The target was a bacterial DNA-binding transcriptional regulator of the MarR family.

Target sequence: MHEAVARRAGLSGTDHKYLGFLIEKGQMTAGELSTLTGLTTGAVTGLIDRFEKKNLVKRRFAQDDRRKVIIEPNTEIILSLLVPLYEEFRSKSEELMASFSNEEIKVIETYFSKAIDIMTETTHKLNGKQS

Starting minibinder sequence: SLREKKERLARALVKFYLAARRNGLDVKVVVVLLGIFFDLRLVVPILREVLEENGVDEDEEEEIVKDFKRKFLYYRYQFYYDLFEGERERQ

Structure prediction before any mutation:
Amino acid sequence: MHEAVARRAGLSGTDHKYLGFLIEKGQMTAGELSTLTGLTTGAVTGLIDRFEKKNLVKRRFAQDDRRKVIIEPNTEIILSLLVPLYEEFRSKSEELMASFSNEEIKVIETYFSKAIDIMTETTHKLNGKQS
Amino acid sequence: SLREKKERLARALVKFYLAARRNGLDVKVVVVLLGIFFDLRLVVPILREVLEENGVDEDEEEEIVKDFKRKFLYYRYQFYYDLFEGERERQ
Repeated sequence: MHEAVARRAGLSGTDHKYLGFLIEKGQMTAGELSTLTGLTTGAVTGLIDRFEKKNLVKRRFAQDDRRKVIIEPNTEIILSLLVPLYEEFRSKSEELMASFSNEEIKVIETYFSKAIDIMTETTHKLNGKQS
Repeated sequence: SLREKKERLARALVKFYLAARRNGLDVKVVVVLLGIFFDLRLVVPILREVLEENGVDEDEEEEIVKDFKRKFLYYRYQFYYDLFEGERERQ
């Protein structure tokens, strides 16, 4: 596994949080990002500069207002920052699953099946009392 | 086989996800488990199979699958950036 630094790519945990917002929204103005993050306009500009330098976002100007800066995430590149972590967990998950026998897997399936039954029955009783 | 074990465990979690969703319960934890341990390309066909077994019509199925995919990608990304925060605090 690469060090935590490799998956960070010189980014803080809060930087990753802000990139997550951009992925969720698809695009944001600098003003919207300032409002969402609570950062000043100058801090947002610095943040966007860092992201753009790393090719994580693109800037463009709105057609109706050239002072309105729109920030678009390069979603595929951003998601790729976490690929080593995804692969590590996936590899560990496969090792874990391989360590269980078929009989043990069946017990796990039964546990979830019974848990679902309990959840459903409990919710049904509560809803019935409300009627 | 390993493939069969993966499919059985993913299916169990998908059924749990749908039960929690149907009962109005928070689904974040089960979606995170699906997202960090299984591939979306494995989970989505299983989700469709379970929905069809439960008699869910095609339009509702598509809505559920779209909603699941969005949660899967977002919660998985959120989980990994929370790891950055936790690791930083420990150092």

All structures were computed, and every effect on binding was judged from those predictions rather than measured.

The verdict on the E7→I variant was that it was predicted to bind about as well as the starting design. Position 7, in the binder's first helix, made no lasting contact with the target as either glutamate or isoleucine, which probably explained why removing the charge mattered so little. The starting design remained the incumbent.

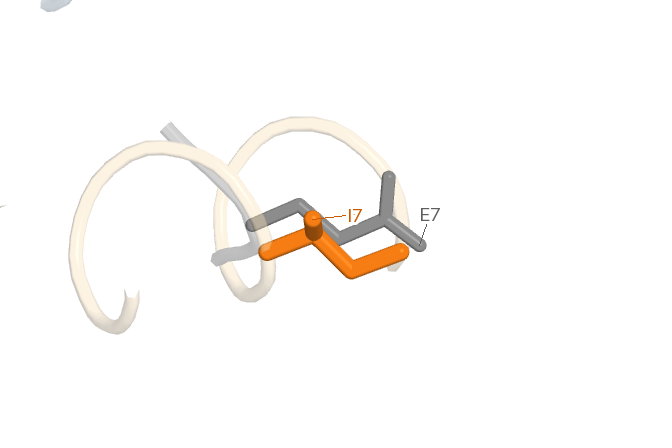
The E7→I substitution, with the old side chain in gray and the new in orange; target residues, blue in other close-ups, are too distant to appear. Only one of the repeated predictions is pictured each time, with dashes for its possible hydrogen bonds; a bond that most other predictions lack is treated as absent in the text.

With L73→N and Y81→L in the binder's fourth helix, predicted affinity increased relative to the incumbent. Binder L73 had lacked a steady partner, whereas the asparagine lay against target T75 and L79. At position 81, leucine kept the contact with target H16 and exchanged K17 for L82, a suitably nonpolar neighbor. Binder F16 also reached target A115. Either substitution could have supplied the gain, and both were carried forward.

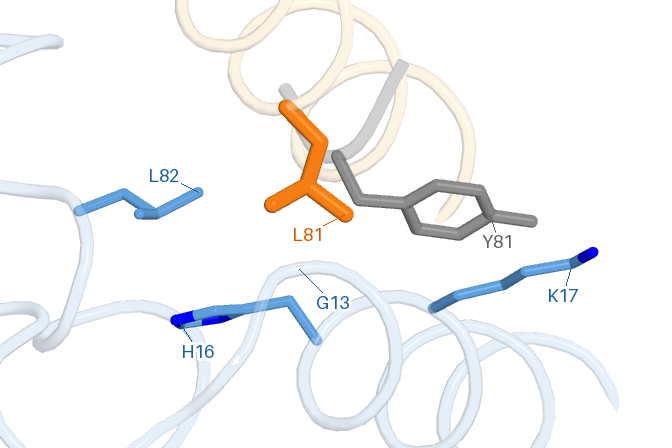
Binder Y81→L beside target G13, H16, K17 and L82.

The model suggested that A12→L and A19→M, both in the first helix, left affinity lower than before. Binder L12 still met target F112, and M19 added target M119 to the existing contact with I116. Nearby, however, binder L2, L9 and L13 parted from target A98, I108 and F112, respectively. The larger side chains may have propped the helix away from a surface that alanine let it approach closely. Both alanines were retained.

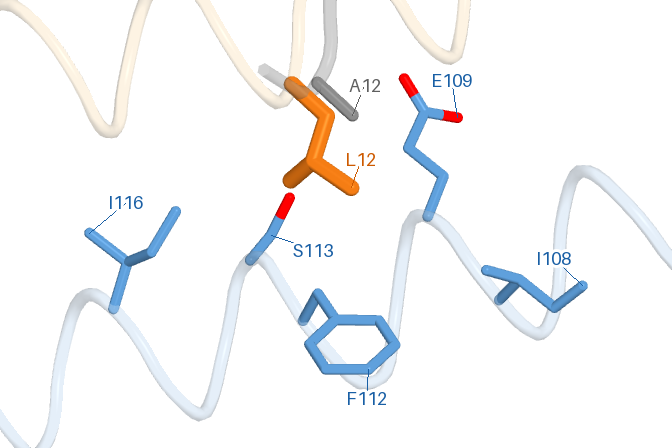
Binder A12→L among target I108, E109, F112, S113 and I116.

Our model suggested that Y80→F and E87→L, in the fourth helix, had little effect on recognition of the target. Phenylalanine preserved the ring's contacts with target Y86 and F89 and added L85, so the tyrosine hydroxyl appeared dispensable. Binder position 87 only grazed target M1 with either side chain. The incumbent stood.

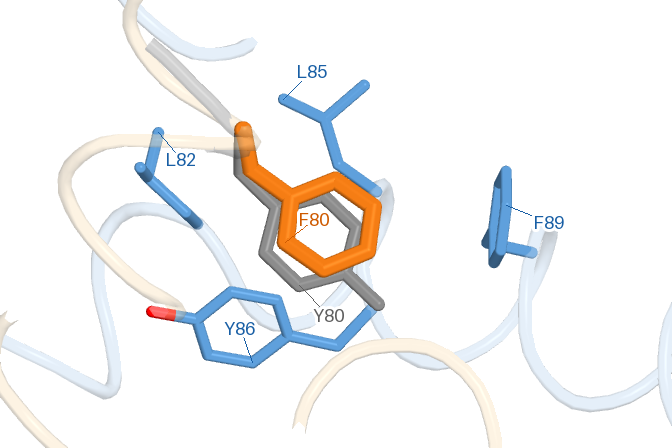
Binder Y80→F with target L82, L85, Y86 and F89.

Grafting I36→A and Y80→M onto the incumbent improved its predicted grip on the target. In the binder's second helix, I36 had rested against target F89; A36 instead formed a backbone hydrogen bond to target Y86, while binder F37 gained contact with F89. Binder M80 kept target Y86 and traded F89 for L82. A smaller residue paired with a flexible one may have let the two helices settle around Y86, although their contributions were not separated. Both were adopted.

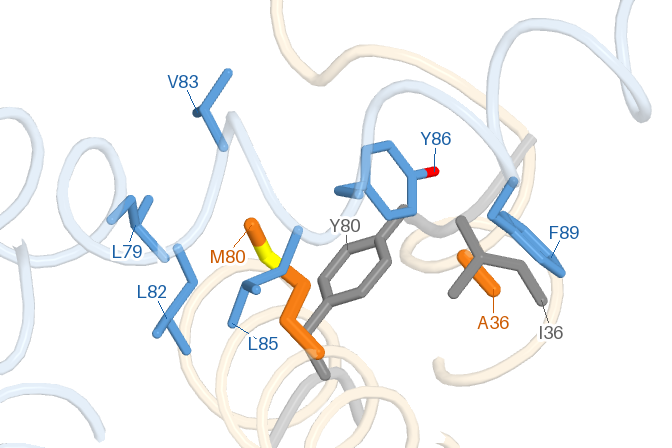
Binder Y80→M and I36→A with target L79, L82, V83, L85, Y86 and F89.

For the Y77→K and F79→V variant, the prediction was far weaker binding. In the fourth helix, binder Y77 had hydrogen-bonded to target H16 and nestled among L19, G20, I23, I78, L79 and L82. Lysine retained only L79. Binder V79 lost the phenylalanine's contact with target F89, and binder N73 also came away from the target. A slender, charged side chain was probably a poor replacement for a ring in this largely hydrophobic pocket. Neither substitution was kept.

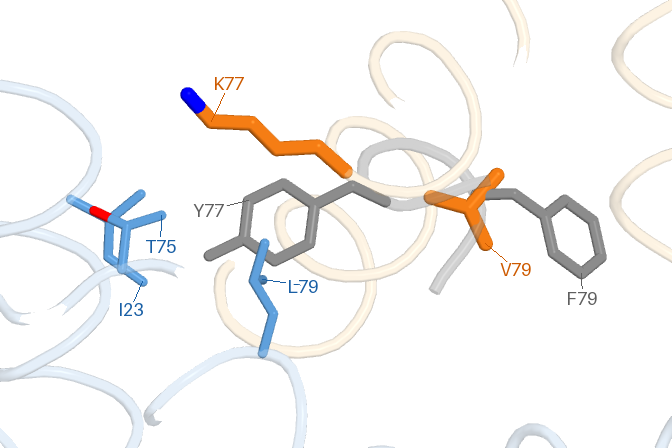
Binder Y77→K and F79→V near target I23, T75 and L79, with the old binder overlaid on the new pose.

When the binder carried F37→T and Y77→F, computed affinity decreased relative to the incumbent. Binder F77 filled the same pocket as tyrosine but could not make its hydrogen bond to target H16. In the second helix, T37 touched target M97 in place of F89 and S93. The missing hydroxyl, the missing ring at position 37, or both could have been responsible, and the pair was discarded.

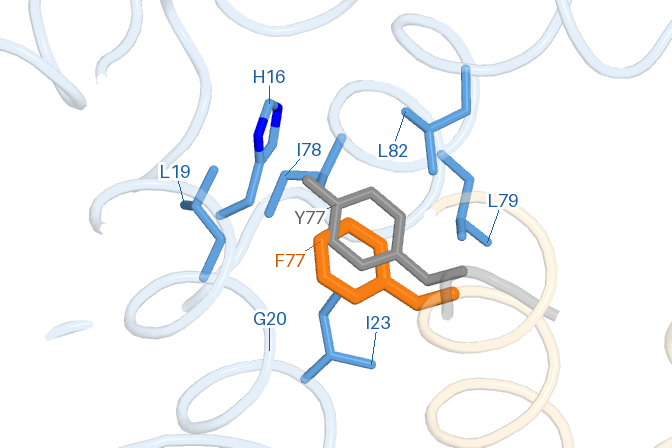
Binder Y77→F surrounded by target H16, L19, G20, I23, I78, L79 and L82.

According to the model, K5→L and R70→D left affinity far lower than before. Binder K5, in the first helix, had lain along target M97 and I105 while hydrogen-bonding to the backbone of A98 and F100. Leucine touched target N102 and I105 but had no amino group to offer the carbonyls at this helix end. In the fourth helix, R70 had only brushed target I23 through G26, and aspartate made no stable contact. The lost lysine bonds seemed the likelier cause, though the charge reversal could have contributed. The incumbent was unchanged.

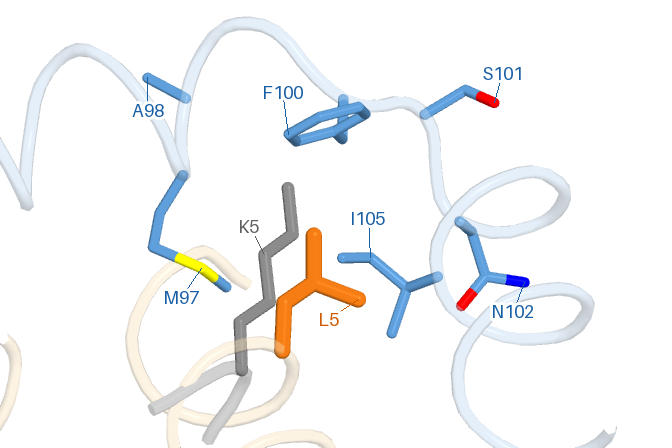
Binder K5→L beside target M97, A98, F100, S101, N102 and I105.

Our model indicated that R76→K enhanced recognition of the target. Arginine at this fourth-helix position had leaned against target Y86; lysine did so too and added a hydrogen bond to it. Binder F37 also gained target M97, and binder M80 gained target L79. Because the substitution came alone, the improvement could be assigned to it, plausibly because the shorter side chain placed its donor group better. K76 joined the incumbent.

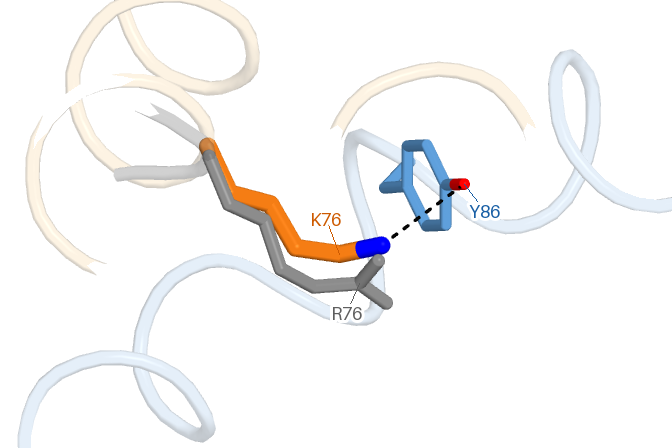
Binder R76→K next to target Y86.

Introducing R8→E and Y77→R into the incumbent greatly loosened its modelled grip. Binder R8, in the first helix, had contacted target I105 and formed a salt bridge with E109; glutamate instead set one negative charge beside another. Arginine at position 77 reached only target I23 and L79, losing the bond to H16 and most of the pocket. Both changes looked chemically unfavorable, and neither was carried forward.

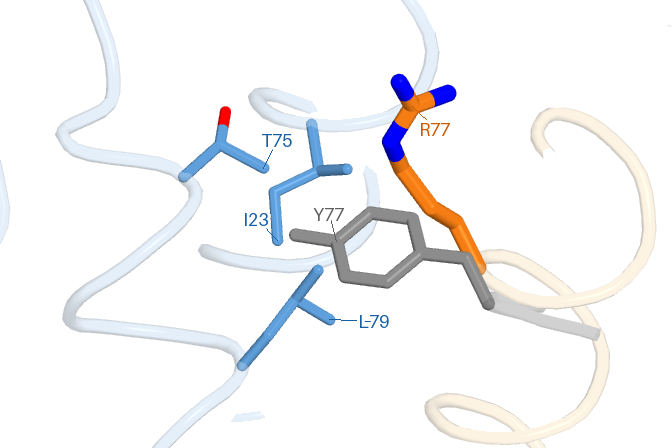
Binder Y77→R near target I23, T75 and L79, with the old binder superposed on the new pose.

The result for the M80→Y and L81→F variant was weaker predicted binding. Binder Y80 stayed on target Y86 but shifted from L79 and L82 to L85 and F89, while F81 kept target H16, gained G13 and lost H2 and L82. The hydrogen bonds from binder A36 and K76 to target Y86 both disappeared, suggesting that the bulky rings disturbed the fit around that residue. M80 and L81 stayed.

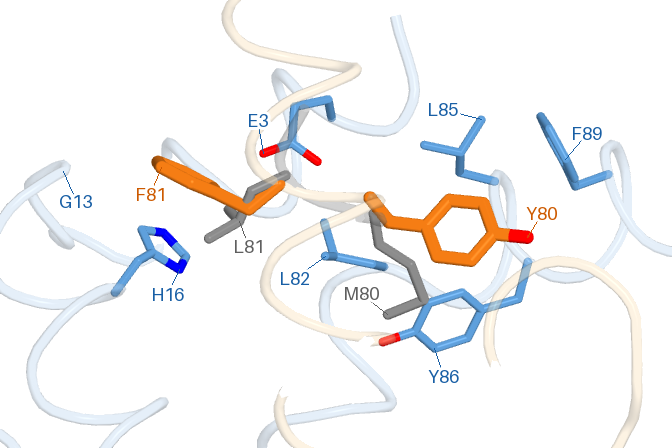
Binder M80→Y and L81→F with target G13, H16, L82, L85, Y86 and F89.

With K76→I and E85→D in the fourth helix, predicted affinity fell far below that of the incumbent. Isoleucine, which has no side-chain donor, scarcely reached target Y86, and binder A36 and F79 lost their hold on that residue too. Binder E85 had touched target H2, whereas aspartate only skimmed G13. The damage around Y86 was consistent with the value of K76, although D85 could not be cleared of a part. The variant was set aside.

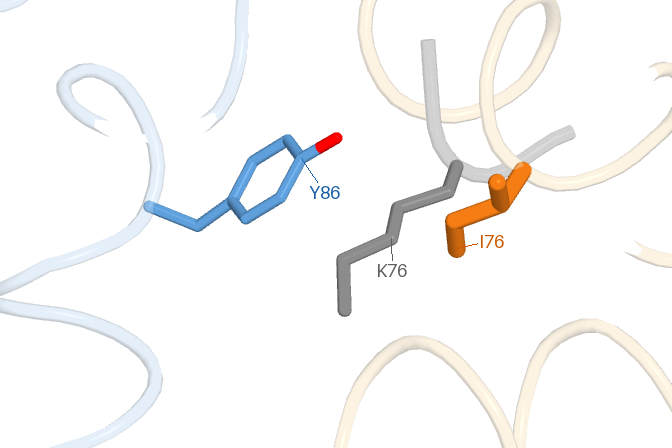
Binder K76→I next to target Y86.

The model suggested that L9→V and F84→A left affinity higher than before. In the first helix, valine met the same hydrophobic target residues as leucine: M97, I105 and I108. In the fourth, alanine gave up target V5, kept L85 and gained a backbone hydrogen bond to H2. Binder K5 picked up target M97, although binder F37 lost it. Trimming the side chains may have allowed a closer approach, but neither was tested alone. Both entered the incumbent.

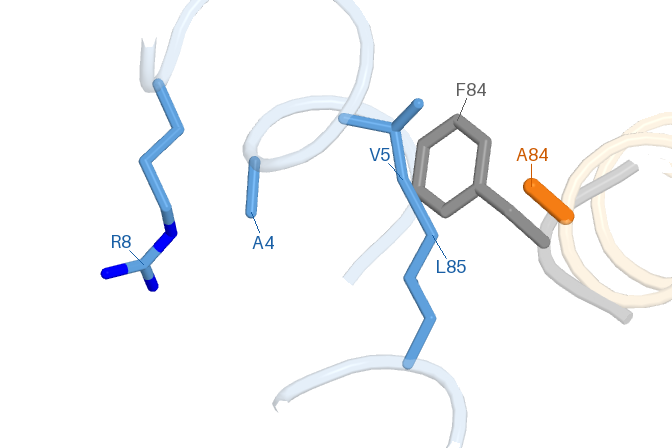
Binder F84→A among target A4, V5, R8 and L85.

In our model, Y74→P and E87→T severely hindered recognition of the target. Binder Y74 had covered target G20 and E24, and proline kept only E24. Threonine at position 87 lost merely glancing contacts with target M1 and H2. Since that position had tolerated leucine, suspicion fell on the proline, which lacks a backbone amide hydrogen and could have distorted the fourth helix. Neither substitution was retained.

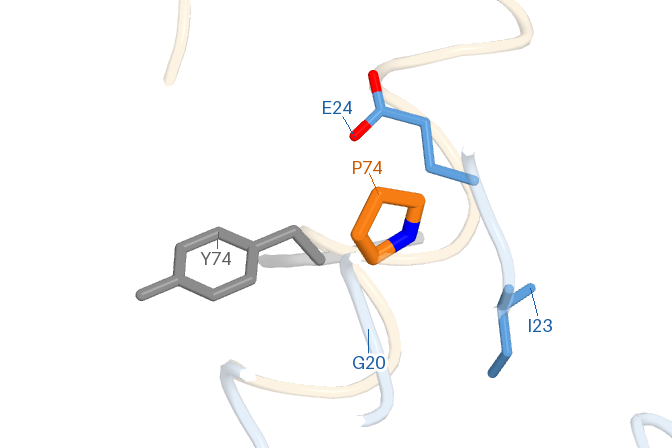
Binder Y74→P beside target G20, I23 and E24.

Grafting L25→Q and R88→Y onto the incumbent left its predicted grip essentially unchanged. In the loop after the binder's first helix, glutamine made only faint contact with target M119, against which leucine had rested. Near the binder's C terminus, tyrosine lost the arginine's contact with target H2. These peripheral contacts apparently contributed little, and the incumbent was kept.

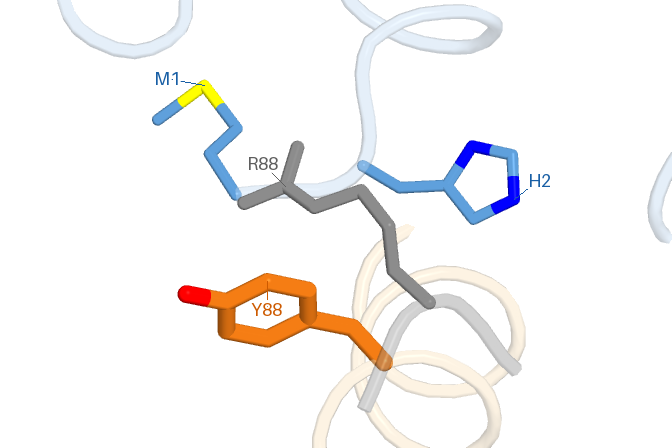
Binder R88→Y near target M1 and H2.

As for the L25→Y and F37→T variant, it was expected to bind less well. Binder Y25 kept target M119 and added a hydrogen bond to T123, but T37 surrendered target F89 and S93 for marginal contacts with Y86 and M97. F37→T had now accompanied a decline with two different partners, which pointed toward a need for the ring without proving it. The pair was dropped.

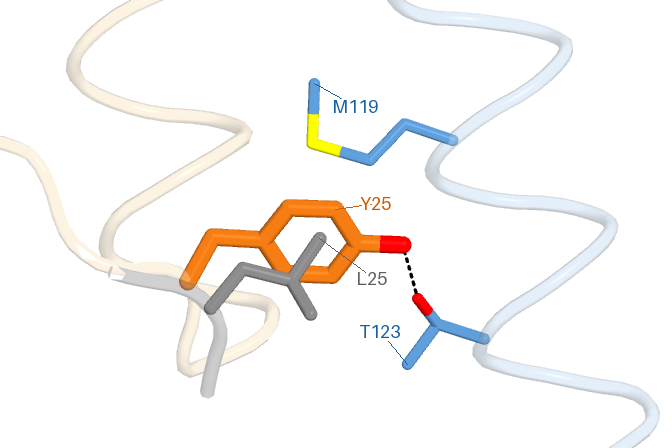
Binder L25→Y with target M119 and T123.

With F16→I and L81→V on the binder, computed affinity decreased sharply relative to the incumbent. In the first helix, F16 had spanned target F112, A115, I116 and M119, whereas isoleucine reached only F112 and I116. Binder V81 retained target H16 and L82. The contacts thus implicated the lost ring, although both new residues were beta-branched and may have suited their helices less well. The incumbent remained.

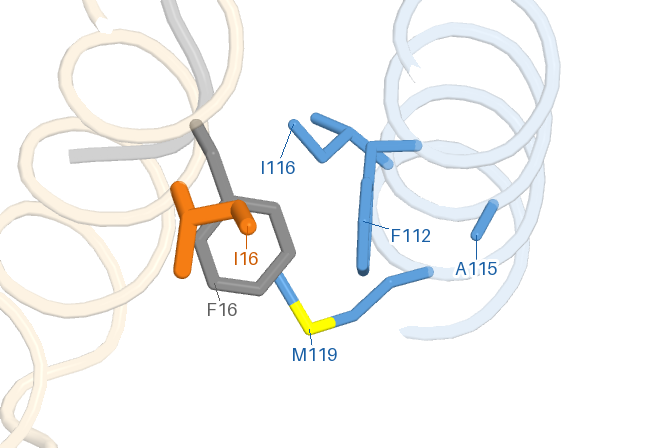
Binder F16→I against target F112, A115, I116 and M119.

The model indicated that L13→K and K15→P left affinity much lower than before. Local contacts did not explain this: binder position 13 still met target F112, and position 15 still grazed I116. Farther away, binder K76 lost its hydrogen bond to target Y86. A proline within the first helix or a charge beside a hydrophobic patch could have been costly, and neither was adopted.

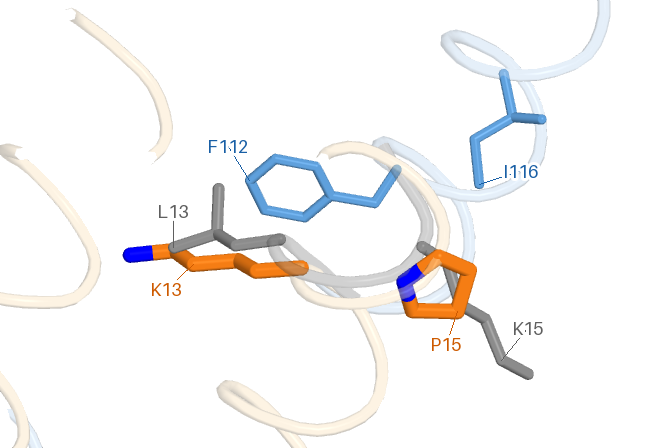
Binder L13→K and K15→P with target F112 and I116.

Our model suggested that N23→L and R88→P did not appreciably affect recognition. At the end of the first helix, leucine kept target T123 and added M119 and T120, while P88 lost contact with target H2. The effects may have cancelled, or both may have been small at these edges of the interface. The incumbent was not replaced.

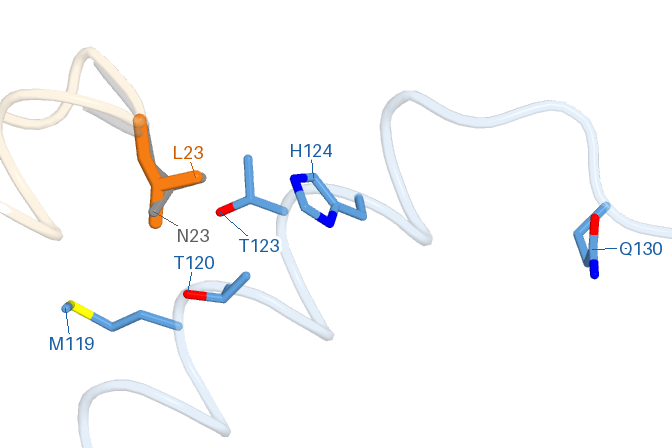
Binder N23→L near target M119, T120, T123, H124 and Q130.

The best design overall therefore carried L9→V, I36→A, L73→N, R76→K, Y80→M, Y81→L and F84→A. It was predicted to bind far better than the starting design, and its interface was modelled with confidence.

Final sequence: SLREKKERVARALVKFYLAARRNGLDVKVVVVLLGAFFDLRLVVPILREVLEENGVDEDEEEEIVKDFKRKFNYYKYQFMLDLAEGERERQ

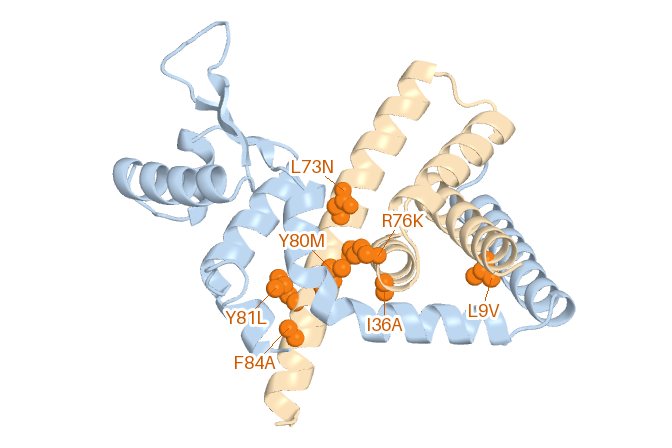
The final complex, with the target in pale blue, the binder in pale orange and the side chains that differ from the start as orange spheres.

Taken together, the predictions favored a binder that covered two largely hydrophobic regions of the target and added well-placed polar bonds. In the binder's fourth helix, they favored tyrosine at 77, filling the pocket around target I23, L79 and L82 and bonding to H16, with leucine at 81 and asparagine at 73 alongside. Around target Y86 and F89, the preferred binder residues were a hydrogen-bonding lysine at 76, flexible methionine at 80, small alanine at 36 and aromatic rings at 37 and 79. Alanine sufficed at 84.

Along the target surface from M97 to M119, the predictions favored a first helix with lysine at 5 for the target backbone, arginine at 8 for target E109, compact nonpolar residues at 9, 12 and 19, leucine at 13 and a broad phenylalanine at 16. Binder positions 7, 23, 25, 87 and 88 each tolerated at least one substitution. The predictions disfavored charged residues at binder position 77, an acid facing target E109, added bulk at closely fitted sites, loss of the hydrogen bonds to target Y86, and proline in the middle of a contacting helix. Among these preferences, only lysine over arginine at 76 was isolated by a single substitution; the rest were inferred from paired changes and their modelled contacts.